# Reading a nanobody interface on a ClpX-type ZB domain protein

The target was a bacterial protein containing a ClpX-type ZB domain, and the binder was a 117-residue nanobody.

Target sequence: MQREGADLDNMQPEDFICDFSRRAWDGSFPMVEGHRGALISGDCLTVAFRFVVLEEQTSLEPGYTCTMCLEERKDRCWQSPAYEDALICLRCIRQGSTKLDKDPDWDWTKPKAENPAEPAS

Starting nanobody: QLQLVESGGGLVQAGGSLRLSCTASGSVNIMGWFRQGPGKEREFVAYIFWDNGAPYYADSVKGRFTISRDNAKNTLYLQMNSLKSEDTAVYYCAAFGYDGGKSLDVWGKGTRVTVSS

Modelled complex:
């Protein structure tokens, strides 16, 4: 989302706000843009990916509206614990994670099923 | 480099309580607890947004476990009440966030919790 009172002709970093944490952007972390200026930060996307993709859990029953794509969804979702109206569906988690994993400006990677401390390391 | 050090695991009777701690050596954005029981896959327990303290719980622990943090000590807590034998697991602290624009996905070594009936 955009900060209330943002100057659209002269946007500042703090005018970009994560819909899921309401953390203002300071230029030090990635965000993924959805429809109508919806934003998810990289750290929220990491948690959503672990919860929905790796742990195969869901926050709500099918028929919710995804904040990122604005579609009514039947797939698993992650709901922000701080902002109950902020929801990201499995499809947007996968698409956003793939986009961010490929972004050369950020050292963000898809979460792994294994702990880095596992014997394979 | 970020390091996480867990403590507070042990043996406890069913219905009892334990408090786990995890101290982080640097800045974090989201921290959480995961666990792996005998013969089971690792599962989510709880996480917390560091800046505002907003928690999220797995259904299996909701109402029994409380996640919290102390900004001054850079320490994450898990208060576990009304413990059950199914809570027996190795509990892992994890941190998710950015340091200088880098993605950070760091895990502790784990602390063992055993709940006896």
């Amino acid at each position: 989302m955009q900060r209330e009172g943002a100057d659209l002709d002269n946007m500042q970093p703090e005018d970009f706000i994560c819909d899921f944490s309401r953390r203002a952007w300071d230029g030090s972390f990635p965000m993924v843009e959805g429809h109508r200026g919806a934003l998810i930060s990289g750290d929220c996307l990491t948690v959503a990916f672990r919860f929905v993709v790796l742990e195969e859990q869901t926050s709500l029953e099918p028929g919710y509206t995804c904040t990122m794509c604005l579609e009514e969804r039947k797939d698993r979702c992650w709901q922000s614990p701080a902002y109950e109206d902020a929801l990201i569906c499995l499809r947007c988690i996968r698409q956003g994670s793939t986009k961010l994993d490929k972004d050369p400006d950020w050292d963000w990677t898809k979460p792994k099923a294994e702990n880095p401390a596992e014997p394979a390391s | 480099q970020l390091q996480l050090v867990e403590s507070g695991g042990g043996l406890v009777q069913a219905g009892g309580s334990l408090r786990l701690s995890c101290t982080a050596s640097g800045s974090v954005n989201i921290m959480g607890w995961f666990r792996q029981g005998p013969g089971k896959e690792r599962e989510f327990v709880a996480y917390i947004f560091w800046d505002n303290g907003a928690p999220y719980y797995a259904d299996s622990v909701k109402g029994r476990f409380t996640i919290s943090r102390d900004n001054a000590k850079n320490t994450l807590y898990l208060q576990m009440n009304s413990l059950k034998s199914e809570d027996t697991a190795v509990y892992y602290c994890a941190a998710f966030g950015y340091d200088g624009g880098k993605s950070l996905d760091v895990w502790g070594k784990g602390t063992r919790v055993t709940v006896s009936s």

Numbering is sequential along each chain and follows no antibody scheme. The target site combined a helical surface, from Gly42 to Arg50, with loops that included Phe20 to Pro30, Ser80 to Glu84 and Trp106 to Thr109. All structures and outcomes below were predicted computationally, and none was tested by experiment. Each round mutated the working design, the best nanobody so far, and was judged against it.

## Round 1: A54Y

A54Y was predicted to weaken binding and was dropped. Binder Ala54 had rested against target Ala82, and the variant could not be placed reliably. A large ring probably fitted poorly so close to this loop.

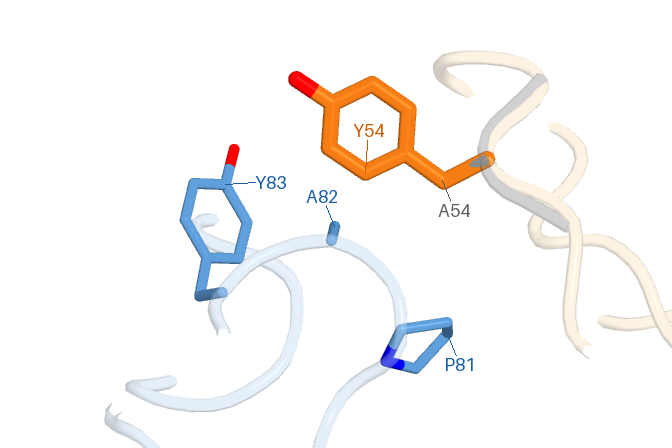
A54Y is overlaid on the earlier pose near target Pro81, Ala82 and Tyr83, with the old side chain gray, the new one orange and target residues blue. Throughout, dashed lines are the polar contacts of just the one model drawn; the discussion ignores those that don't recur across predictions.

## Round 2: F96N+Y98W

F96N+Y98W also weakened predicted binding. Binder Phe96 had covered target Thr46, Val47 and Arg50, while binder Tyr98 lay among target Phe29, Pro30, Gly42, Asp43 and Trp108. No dependable pose emerged, and neither mutation could be blamed alone.

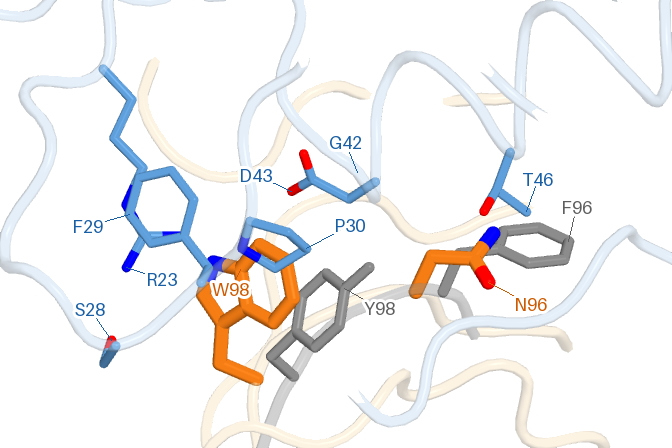
F96N+Y98W is shown with target Arg23, Phe29, Pro30, Asp43 and Thr46.

## Round 3: N29S+P55A

N29S+P55A was predicted to strengthen binding, and both mutations entered the working design. Binder Asn29 had only brushed target Arg23 and Asp43, whereas Ser29 hydrogen-bonded to Asp43. Binder position 55 grazed target Pro81 before and after, and binder Gly101 lost a backbone hydrogen bond to target Ser28. A short hydroxyl plausibly suited the carboxylate, although the serine was not tested alone.

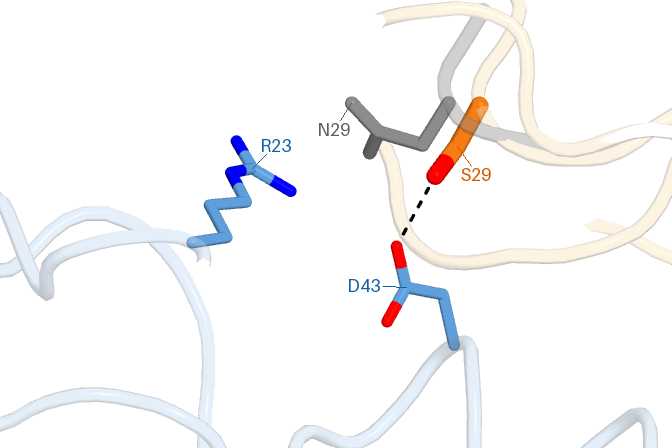
N29S is shown beside target Arg23 and Asp43.

## Round 4: I30F+G101K

I30F+G101K left predicted binding about the same and was not kept. Binder Phe30 retained isoleucine's contacts with target Cys44 and Val47, trading Asp43 for Trp78. Binder Lys101 lacked the backbone hydrogen bond that glycine by then made to target Asp107. Gains and losses may have balanced.

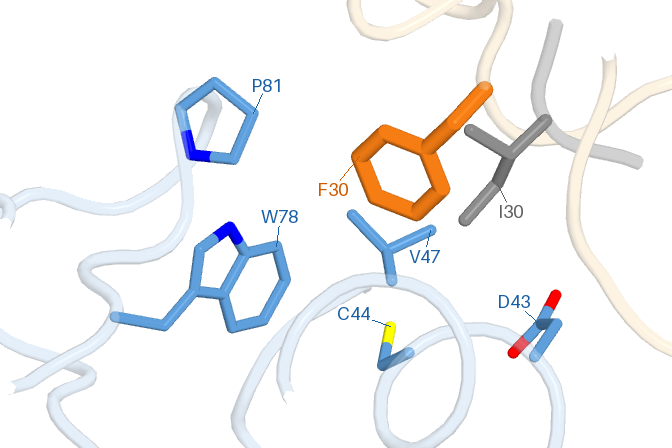
I30F is shown among target Asp43, Cys44, Val47, Trp78 and Pro81.

## Round 5: I30R+F49M

I30R+F49M was predicted to weaken binding greatly. Binder Ile30 had touched target Asp43, Cys44 and Val47, and binder Phe49 had met target Ser21, Trp78 and Pro81. The variant had no trustworthy pose. Burying a charge, losing an aromatic face, or both could have been responsible.

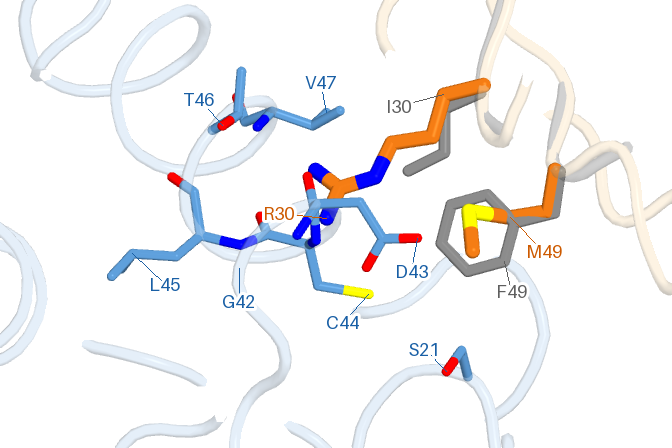
I30R+F49M is overlaid on the earlier pose near target Ser21, Asp43, Cys44 and Val47.

## Round 6: Y56G+Y98F

Predicted binding strengthened greatly with Y56G+Y98F, which was carried forward. Binder Tyr56 had leaned on target Phe51 and Pro81, while glycine scarcely reached Pro81. Binder Phe98 kept tyrosine's contacts with target Phe29, Pro30 and Trp108 and added Gly42, giving up Trp106 and a hydrogen bond to the Asp107 backbone. This largely nonpolar pocket may have preferred a ring without a hydroxyl. Elsewhere, binder Phe49 reached target Phe20, and binder Ser103 gained a hydrogen bond to the backbone of target Asp107.

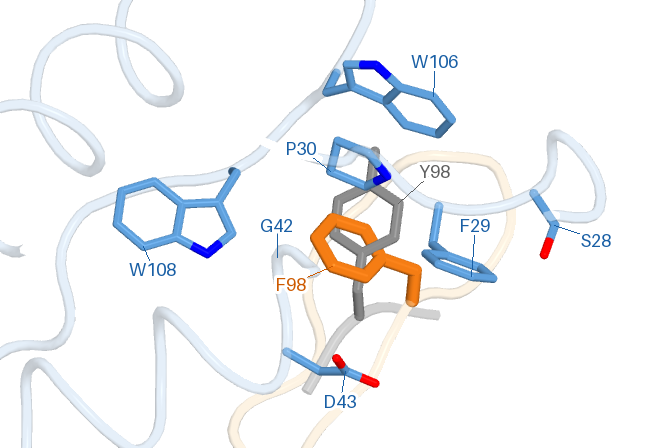
Y98F is shown with target Phe29, Pro30, Gly42, Trp106 and Trp108.

## Round 7: S29Q

S29Q made little difference to predicted binding, so serine stayed. Binder Ser29 had hydrogen-bonded to target Arg23 and Asp43, whereas glutamine simply lay against Arg23. The contacts did not explain why losing both bonds cost so little.

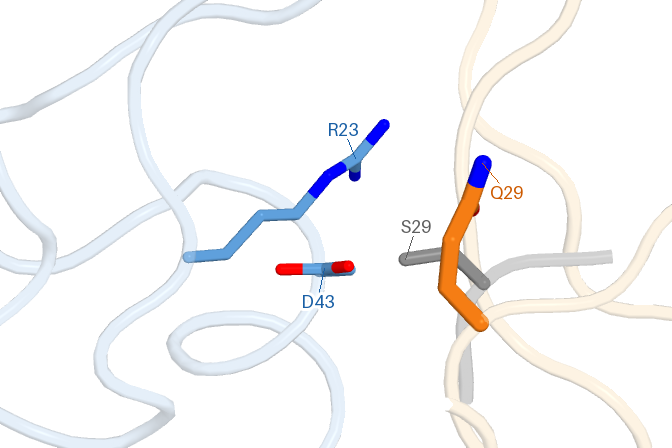
S29Q is shown beside target Arg23 and Asp43.

## Round 8: F96N+F98W

F96N+F98W sharply weakened predicted binding. Binder Asn96 only skimmed target Asp43 and Thr46, where phenylalanine had covered Thr46, Val47 and Arg50. Binder Trp98 met target Arg23 and Phe29 but lost Pro30, Gly42 and Trp108. Reduced nonpolar packing across the two positions was the likely cost.

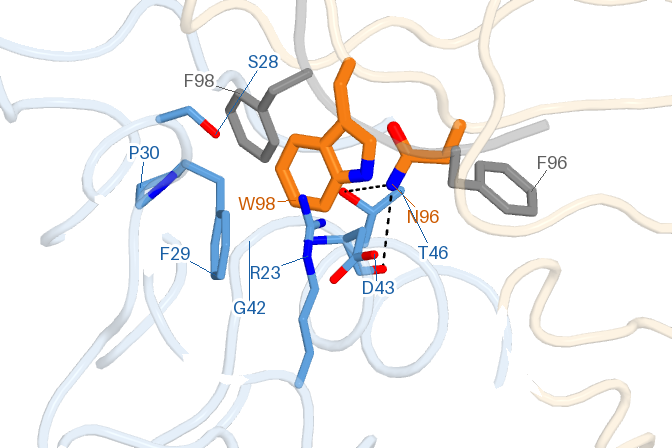
F96N+F98W is shown with target Arg23, Phe29, Pro30, Asp43 and Thr46.

## Round 9: F98Y

The reversal F98Y was predicted to weaken binding. Binder Tyr98 held on to target Phe29 and Pro30 but lost Gly42 and Trp108. This isolated one part of round 6 and suggested that the hydroxyl kept the ring from seating fully.

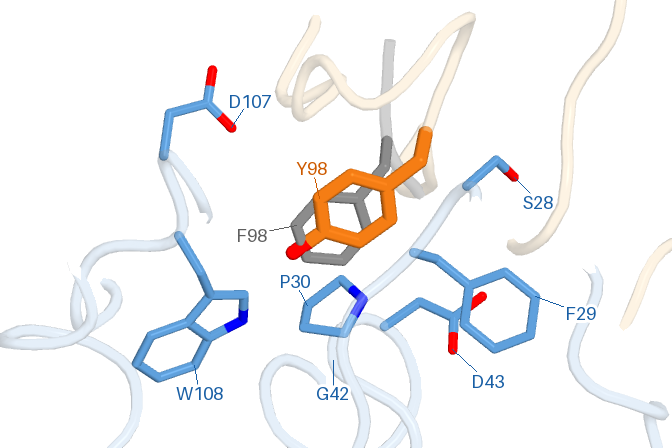
F98Y is shown among target Phe29, Pro30, Gly42, Asp107 and Trp108.

## Round 10: K102N

With K102N, predicted binding was essentially unchanged, and lysine was retained. Binder Lys102 had rested on target Asp107, which asparagine hardly reached. Despite the opposite charges, that pairing apparently contributed little.

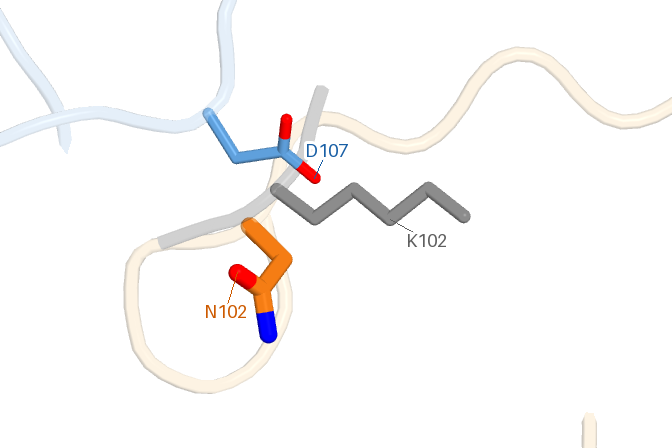
K102N is shown next to target Asp107.

## Round 11: S103I

S103I weakened binding in the prediction. Binder Ser103 had touched target Trp108 and made two hydrogen bonds to the backbone of target Asp107. Isoleucine contacted target Thr46 and Trp108 but made neither bond, so extra nonpolar surface seemed a poor substitute.

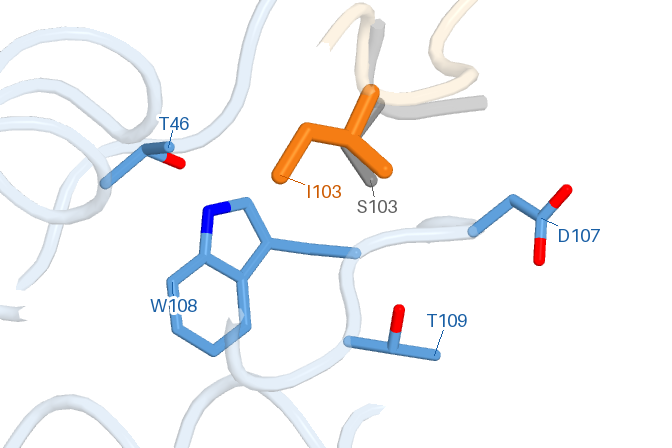
S103I is shown with target Thr46, Asp107, Trp108 and Thr109.

## Round 12: F96Y+F98R

F96Y+F98R was predicted to bind about as well as the working design and was not adopted. Binder Arg98 left phenylalanine's pocket and made a backbone hydrogen bond to target Arg23, bringing two positive charges close. Binder Tyr96 kept target Thr46 and exchanged Val47 and Arg50 for Gly42, Asp43 and Trp108. It may have compensated by covering part of the vacated pocket.

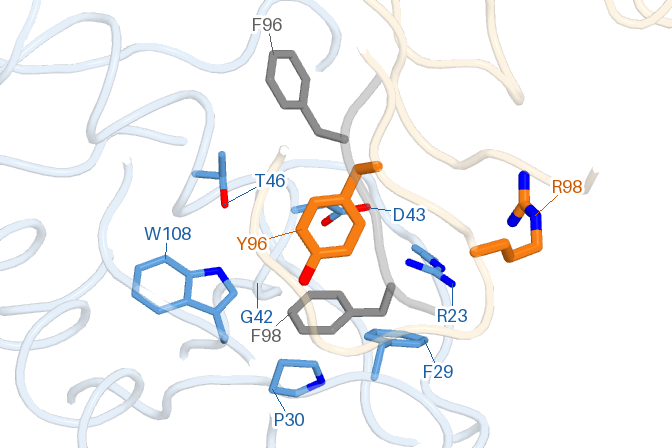
F96Y+F98R is shown with target Arg23, Gly42, Asp43, Thr46 and Trp108.

## Round 13: I30D+F98L

A large loss of predicted binding followed I30D+F98L, and the pose became uncertain. Binder Ile30 had sat against target Asp43, Cys44 and Val47, where aspartate could face both repulsion and burial. Binder Leu98 also lacked the ring that had met target Phe29 and Trp108. The two effects were not separated.

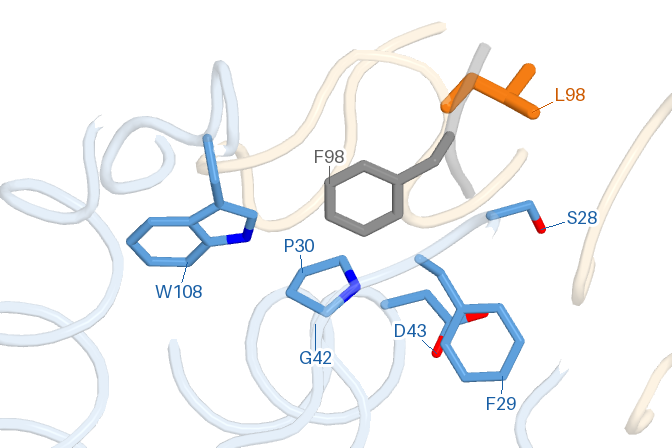
F98L is overlaid on the earlier pose near target Phe29, Pro30, Gly42 and Trp108.

## Round 14: Y47D+G56Y

Y47D+G56Y was predicted to weaken binding severely, leaving no reliable pose. Binder Tyr47 had contacted target Val47, Trp78 and Pro81, a nonpolar patch probably unsuited to a carboxylate. Restoring bulk at binder position 56, near target Pro81, may also have hurt.

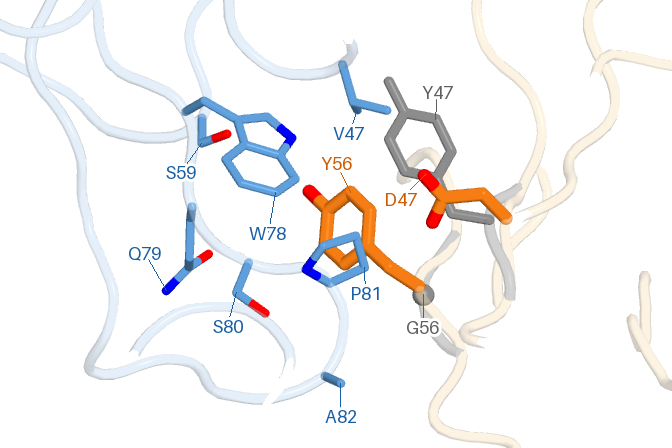
Y47D+G56Y is overlaid on the earlier pose near target Val47, Ser59, Trp78 and Pro81.

## Round 15: Y47M

Y47M was predicted to strengthen binding greatly and joined the working design. Binder Met47 kept target Val47 and Pro81 while releasing Trp78. Among other shifts, binder Phe44 moved from target Phe51 to Pro81, binder Ser103 gained a hydrogen bond to the backbone of target Thr109, and binder Asp105 reached target Thr46. A flexible nonpolar chain may have let the whole interface settle better.

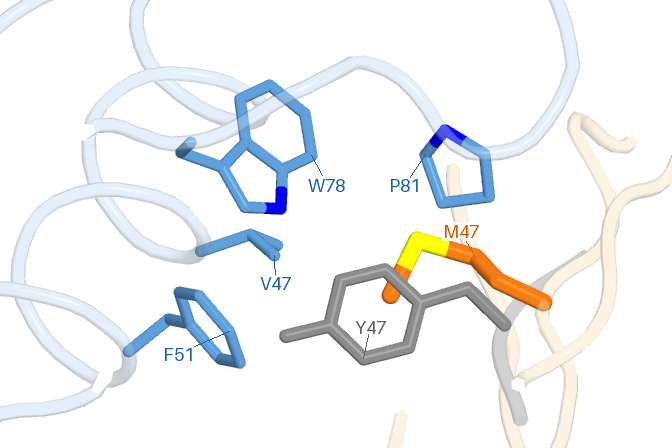
Y47M is shown with target Val47, Phe51, Trp78 and Pro81.

## Round 16: A54W

A54W made predicted binding far weaker. Binder Ala54 had touched target Tyr83, whereas tryptophan lay on Ala82, and binder Phe49 lost target Phe20 and Tyr83. As in round 1, bulk here seemed to crowd the loop.

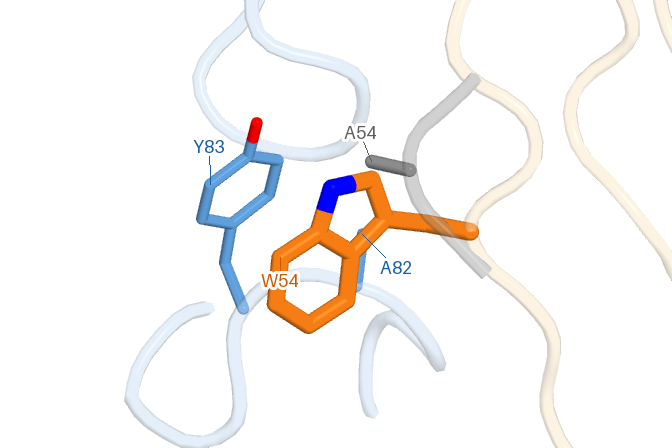
A54W is shown beside target Ala82 and Tyr83.

## Round 17: F49Y+G101A

F49Y+G101A brought no clear change in predicted binding and was set aside. Binder Tyr49 added hydrogen bonds to target Ser80 and the Phe20 backbone but lost Cys44. Binder Ala101 kept the backbone bond to target Asp107 and added contact with Trp106. The cost of stripping water from the hydroxyl may have offset these gains.

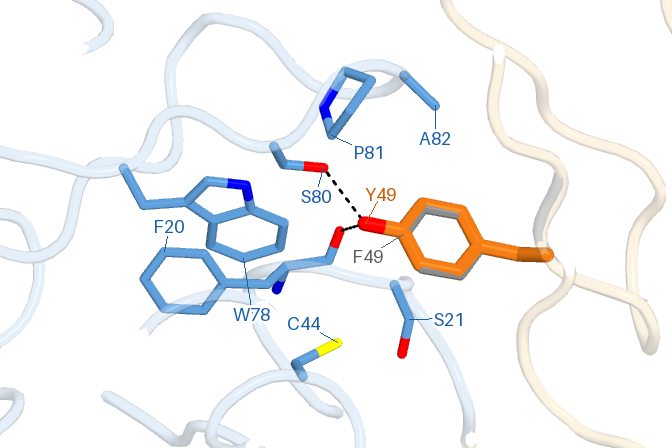
F49Y is shown among target Phe20, Ser21, Cys44, Ser80 and Ala82.

## The best design and what the target favored

The best design was that of round 15, carrying N29S+Y47M+P55A+Y56G+Y98F. It was predicted to bind far more strongly than the start, with a confidently modelled interface.

Final nanobody: QLQLVESGGGLVQAGGSLRLSCTASGSVSIMGWFRQGPGKEREFVAMIFWDNGAAGYADSVKGRFTISRDNAKNTLYLQMNSLKSEDTAVYYCAAFGFDGGKSLDVWGKGTRVTVSS

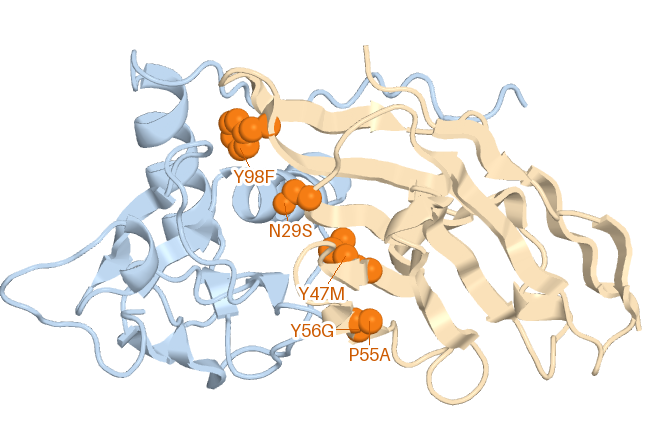
The final complex is shown with the target pale blue, the binder pale orange and side chains that differ from the start as orange spheres.

The predictions favored a nonpolar core: binder Ile30 and Phe96 on the target helix, binder Met47 against target Val47 and Pro81, and binder Phe49 between target Phe20 and Tyr83. At binder position 98, phenylalanine suited the pocket of target Phe29, Pro30 and Trp108 better than tyrosine did. Around this core, they favored small binder residues: alanine at 54, a hydrogen-bonding serine at 103 and, alongside Phe98, glycine at 56. Binder positions 29, 101 and 102 tolerated the alternatives tried.

The binder changes to avoid were large rings at 54 and isoleucine at 103. Charges at 30 or 47, and Asn96 with Trp98, were also disfavored, although that evidence came only from paired mutations.